Designing an antibody Fv against a histidine phosphatase family protein

The target is a histidine phosphatase family protein from Flavobacteriales, possibly just one domain of it.

Target sequence: MPKKLITLLVLVFGFQSCQIAQKGELFTIYLVRHSEKDLASENEADPPLTKCGKQRSESLSRFLEDVKLDAIYSTDYSRTINTAKPTANSKELKIEKYNPRDLVGFSKLLIDAKKDVLVVGHSNTTGVLAGLLIGEELGEIDLDIYDRIYQVVISNENGRLHVFHSPFACKE

The starting binder is an antibody Fv: VH: QVQLVQSGAEVKKPGASVKVSCKASGYTFTNAFMHWVRQAPGQRPEWMGWIHPELDLIKYSQKFQDRVNLTRDTSASTVFMELINLRFEDTAIYYCIRLNDLGPWGQGTLVTVSS VL: EIVLTQSPLSLPVTLGQPASISCRSSQDLLRSSGDYSLNWFQQRPGQSPRRLIYKASNRDSGVPDRFSGSGSGTDFTLRISRVEAEDIGVYYCMQAKRFTLTFGQGTRLEIK

The site pairs a greasy helical patch (L103, V104, V128, L132) with polar loops carrying N124, T125, G135 and the acidic E136, E137 and E140. Target residues have no prefix, while binder residues are marked H: (heavy) or L: (light) and numbered sequentially along each chain. Every structure and effect here is computed, by comparing predicted interfaces, and none is measured. Each candidate is built on the best design so far, the baseline, and judged against it.

Candidate 1. Per the model, L:R31->E/L:R98->S/L:F99->Y probably impairs recognition severely. In the baseline, L:R31 of CDR-L1 lies against E136. In CDR-L3, L:R98 hydrogen-bonds to the backbones of G135 and E157, and L:F99 covers G131, L132 and G135 through E137. The candidate cannot be placed reliably, so its contacts are unknown. Swapping positive charge for negative beside an acidic loop plausibly contributes.

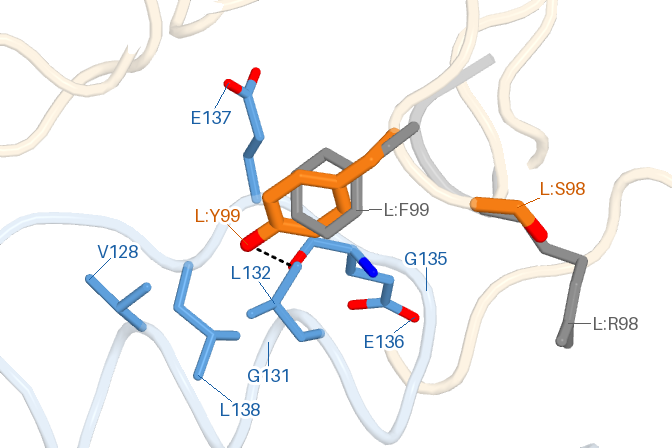
L:F99->Y and L:R98->S near G135, E136 and E137, with old side chains gray, new ones orange and target residues blue. Each close-up shows one of several predicted models, with close polar atoms joined by dashes; the text goes by what most predictions agree on, which may be fewer bonds.

Candidate 2. If the binder is given H:L55->N/H:L57->W/H:L99->N, it is predicted to bind far worse. Both CDR-H2 leucines rest on the target in the baseline, H:L55 on N124, T125 and V128, and H:L57 on D102 and L103. H:L99 only grazes E137. No dependable complex emerges, perhaps because one leucine turns polar and the other bulky.

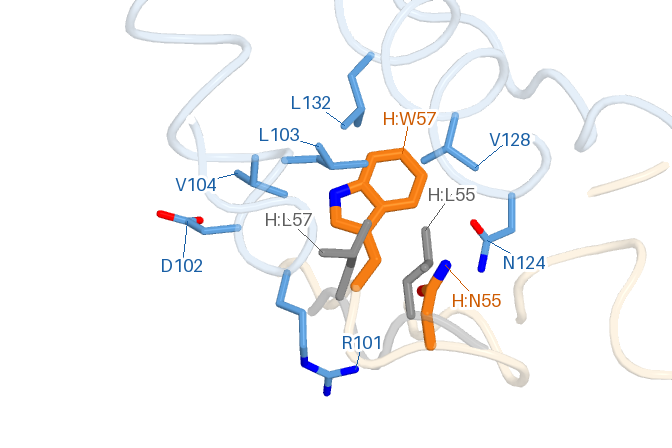
H:L55->N and H:L57->W drawn on the baseline pose, near L103, N124 and V128.

Candidate 3. A quick pass on H:H52->Y/H:L57->R/L:R31->Y predicts a large loss of binding. These replacements alter a faint contact with V128, the leucine on L103 and the arginine on E136. The new binding mode is unresolved. Arginine may be a poor partner for nonpolar L103, even with D102 nearby.

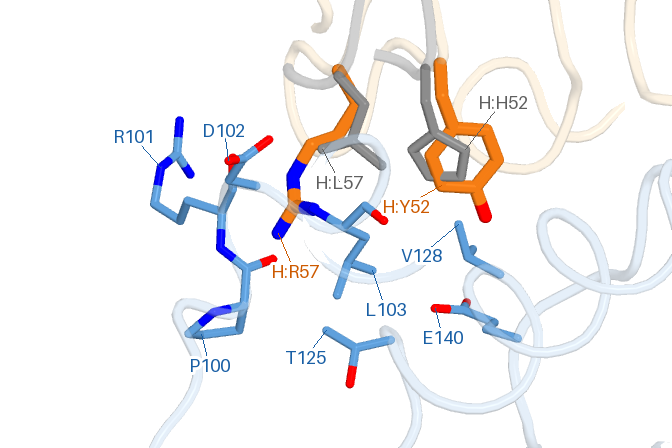
H:L57->R and H:H52->Y drawn on the baseline pose, near D102, L103 and V128.

Candidate 4. Per the model, H:E54->R/H:L57->W/H:N100->H probably weakens recognition greatly. H:E54 hydrogen-bonds to N124 but sits near the like-charged E140, so arginine looks attractive on paper. However, the candidate also changes H:N100, which hydrogen-bonds to E137 from CDR-H3, and again enlarges H:L57. With no trustworthy pose, the charge reversal cannot be judged separately.

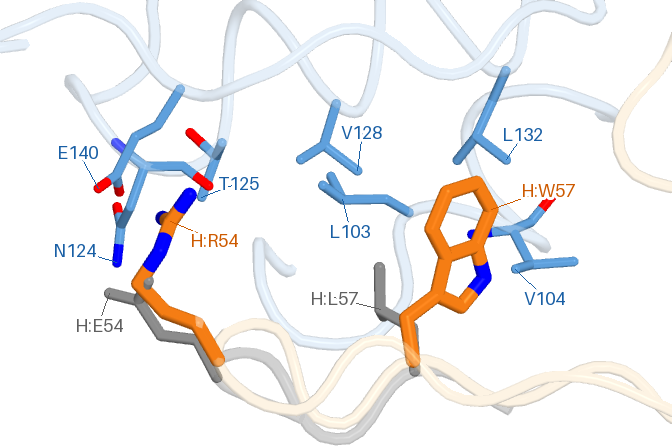
H:E54->R and H:L57->W drawn on the baseline pose, near L103, N124 and E140.

Candidate 5. Given H:A32->S/H:N100->K/L:F99->L, the binder is expected to bind better. In CDR-H1, H:S32 hydrogen-bonds to E137, which alanine hardly reached. H:K100 keeps a hydrogen bond to E137, now involving backbone, and brings positive charge to an acidic region. L:L99 covers less than phenylalanine, retaining E136 and E137. Elsewhere, L:R98 settles against E157 and H:E54 fits less closely against N124. Better polar pairing around E137 may explain the gain, and all three replacements enter the baseline.

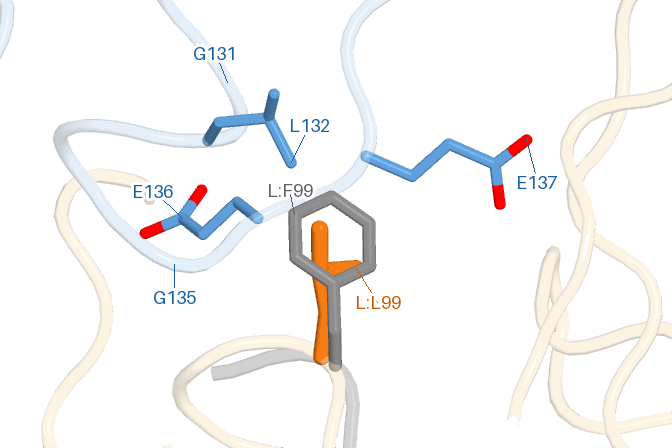
L:F99->L beside L132, G135, E136 and E137.

Candidate 6. At a first look, H:W50->K/H:L57->Q/L:L99->W seems to hurt predicted binding badly. The baseline's H:W50, in CDR-H2, lies on V104 and L132, next to H:L57 on L103. The model finds no convincing arrangement. Charged and polar side chains probably cover this greasy patch poorly, and tryptophan may crowd E136 and E137.

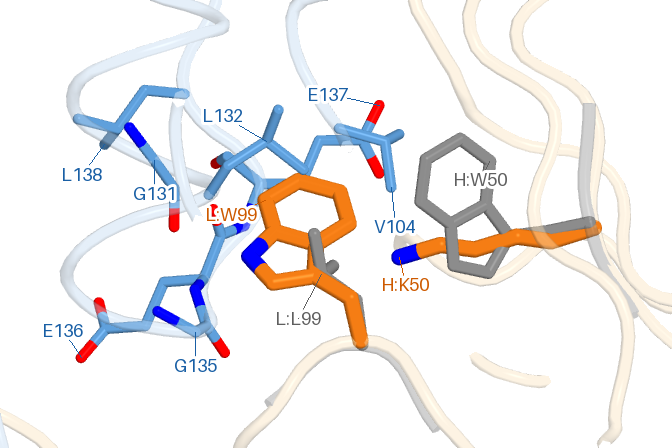
L:L99->W and H:W50->K drawn on the baseline pose, near V104, L132 and E136.

Candidate 7. Per the model, H:N31->Q/H:L57->R/L:L99->A probably impairs recognition sharply. It lengthens the CDR-H1 side chain that hydrogen-bonds to E140, trims the one against E136 and E137, and puts charge where leucine met L103. The pose is again uncertain. Every candidate lacking H:L57 has fared badly, which implicates that leucine without isolating it.

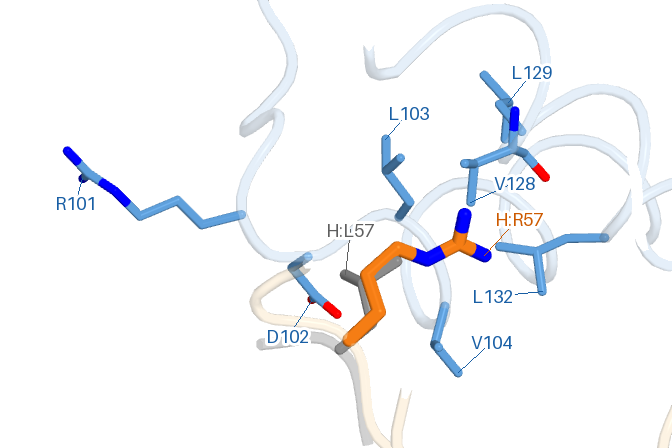
H:L57->R drawn on the baseline pose, near D102, L103 and V104.

Candidate 8. If the binder is given H:F33->L/L:R31->L/L:L99->P, it will likely bind worse, according to the prediction. H:L33 keeps the backbone hydrogen bond and contact with E137, but no longer reaches L132. L:L31 still meets E136, whereas L:P99 keeps E136 and loses E137. H:H52 also loses V128, and H:K100 its bond to E137. Smaller side chains seem to loosen the interface.

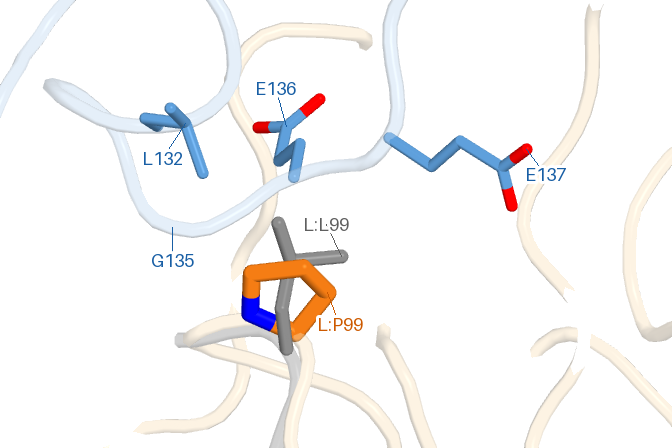
L:L99->P beside G135, E136 and E137.

Candidate 9. A quick pass on H:S32->Y/H:F33->T/L:L99->M points to much weaker predicted binding. All three positions touch E137 in the baseline, and H:F33 also reaches L132. No reliable complex is found. Losing the serine's hydrogen bond and the neighbouring ring together may leave E137 poorly held.

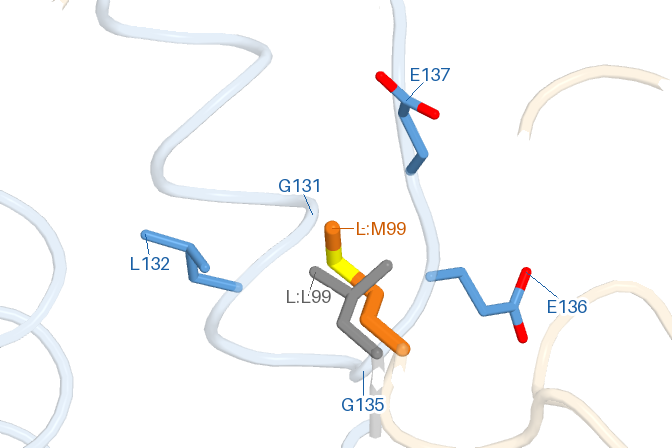
L:L99->M beside L132, E136 and E137.

Candidate 10. Per the model, H:N31->R/H:L55->Y/L:S33->H probably damages recognition heavily. Each side chain grows: the hydrogen-bond partner of E140, the leucine on N124, T125 and V128, and a serine just brushing E136. Arginine could in principle pair with E140, but the model cannot settle on a pose. Crowding is one possible cause.

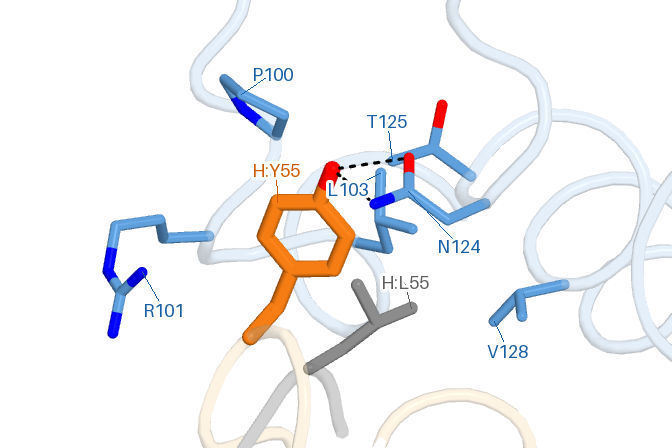
H:L55->Y beside N124, T125 and V128.

Candidate 11. With H:N31->Y/H:E54->H/L:L99->F, the binder is expected to bind worse. H:Y31 leans on E140 without asparagine's hydrogen bond. H:H54 removes the like charge and bonds to E140, but trades its bond to N124 for simple contact. L:F99 regains G131, L132 and G135, while H:K100 loses its bond to E137. The lost polar contacts may outweigh the wider coverage.

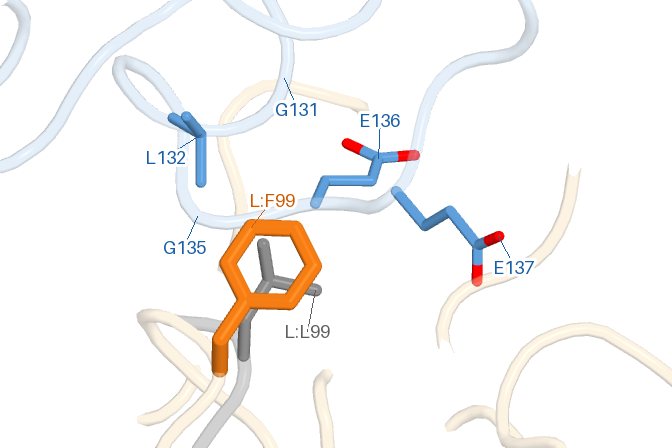
L:L99->F beside G131, L132, G135, E136 and E137.

Candidate 12. A first check of H:W50->M/H:E54->H/L:R98->L predicts far poorer binding. The baseline's L:R98 forms a salt bridge with E157 and hydrogen-bonds to N158 and the backbones of G135 and E157. Leucine cannot supply the side-chain bonds, and methionine offers V104 and L132 less surface than tryptophan. The pose is unresolved. Since candidate 11 holds a pose with H:H54, suspicion falls mainly on the other two replacements.

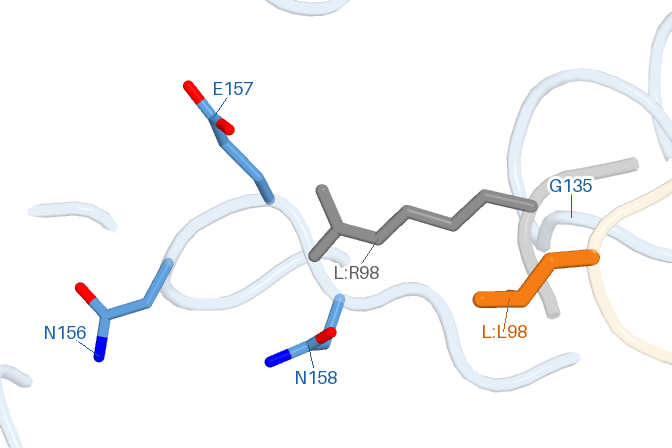
L:R98->L beside G135, E157 and N158.

Candidate 13. Per the model, H:N31->S/H:F33->Y/H:H52->Y probably enhances recognition. H:S31 keeps the hydrogen bond to E140 and nestles against it. H:Y33 stays on E137 but gives up L132 and the backbone bond, while H:Y52 rests on V128 as histidine did. L:S32 trades a bond to E136 for one to the L161 backbone, and L:R98 loses some contact with E157. These shifts do not clearly explain the gain. All three replacements are carried forward, suggesting that H:Y52 alone does not account for candidate 3.

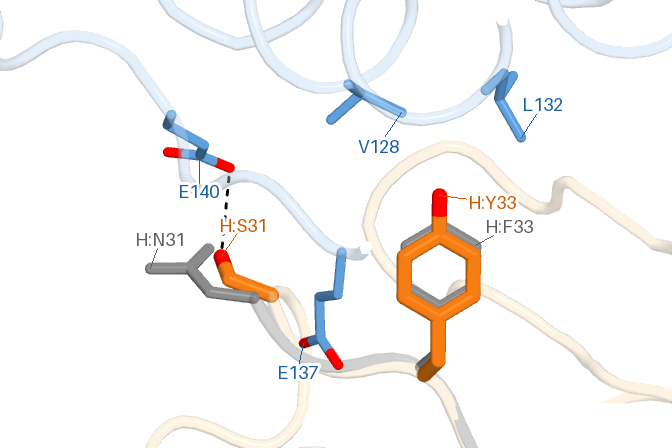
H:F33->Y and H:N31->S near L132, E137 and E140.

Candidate 14. If the binder is given H:L99->V/H:L102->E/L:R31->S, it is predicted to bind better. Neither H:V99 nor H:E102, both in CDR-H3, touches the target consistently, and L:S31 only skims E136 where arginine lay against it. H:L57 gains V104, and L:S32 recovers its bond to E136 in place of the one to L161. L:R98 loses its backbone bond with G135. The benefit may be indirect, through loop shape, and all three replacements join the baseline.

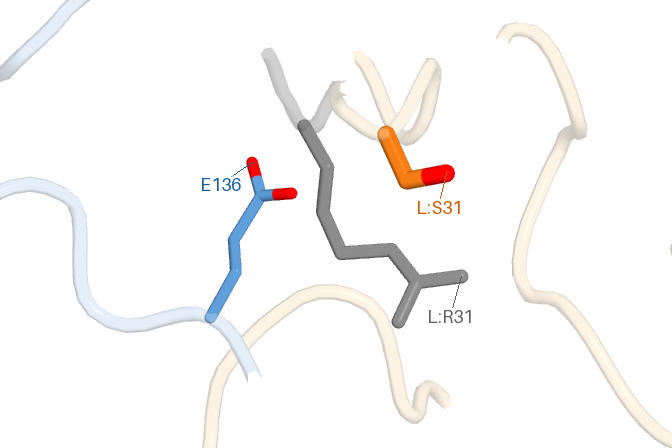
L:R31->S beside E136.

Candidate 15. A quick pass on H:S32->Y/H:E54->Q/H:I58->T suggests little change in predicted binding. H:Q54 removes the like charge, hydrogen-bonds to both N124 and E140, and fits against N124. Position H:32 is marginal to E137 before and after, as is H:58 to V104. The extra contacts bring no net gain, so the baseline stands.

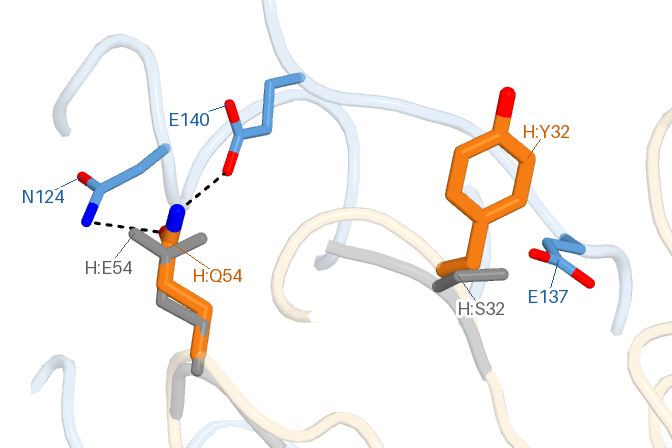
H:E54->Q and H:S32->Y near N124, E137 and E140.

The best design overall is candidate 14, which accumulates the replacements of candidates 5, 13 and 14. It is predicted to bind far better than the start, with a confidently modelled interface.

Final sequence: VH: QVQLVQSGAEVKKPGASVKVSCKASGYTFTSSYMHWVRQAPGQRPEWMGWIYPELDLIKYSQKFQDRVNLTRDTSASTVFMELINLRFEDTAIYYCIRVKDEGPWGQGTLVTVSS VL: EIVLTQSPLSLPVTLGQPASISCRSSQDLLSSSGDYSLNWFQQRPGQSPRRLIYKASNRDSGVPDRFSGSGSGTDFTLRISRVEAEDIGVYYCMQAKRLTLTFGQGTRLEIK

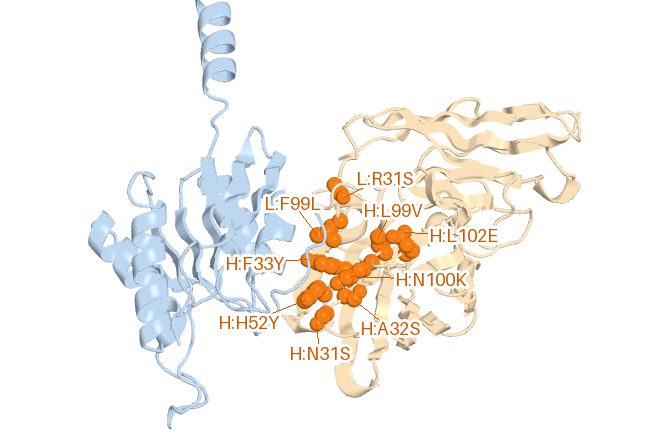
The final complex, with the target pale blue, the binder pale orange and side chains that differ from the start as orange spheres.

What does this target want? Because replacements always come in groups, each preference is an inference. On the helical patch, the predictions favor nonpolar cover from CDR-H2: H:W50 on L132, H:L55 on T125 and V128, and H:L57 on L103 and V104. H:Y52 bridges the two kinds of surface, resting on V128 and hydrogen-bonding to E140.

Along the polar loops, they favor small hydrogen-bonding side chains, with H:S31 at E140 and L:S32 at E136, and either glutamate or glutamine at H:54 for N124. E137 is flanked by aromatic H:Y33, positively charged H:K100 and medium-sized L:L99, whose backbone bonds to G135. L:K97 lies against E136, and L:R98 supplies a long hydrogen-bond donor for N158.

The predictions argue against replacing H:W50, H:L55, H:L57 or L:R98, and against giving up the ring at H:33 or enlarging H:31. Added bulk or apparent charge matching is not enough to forecast a gain.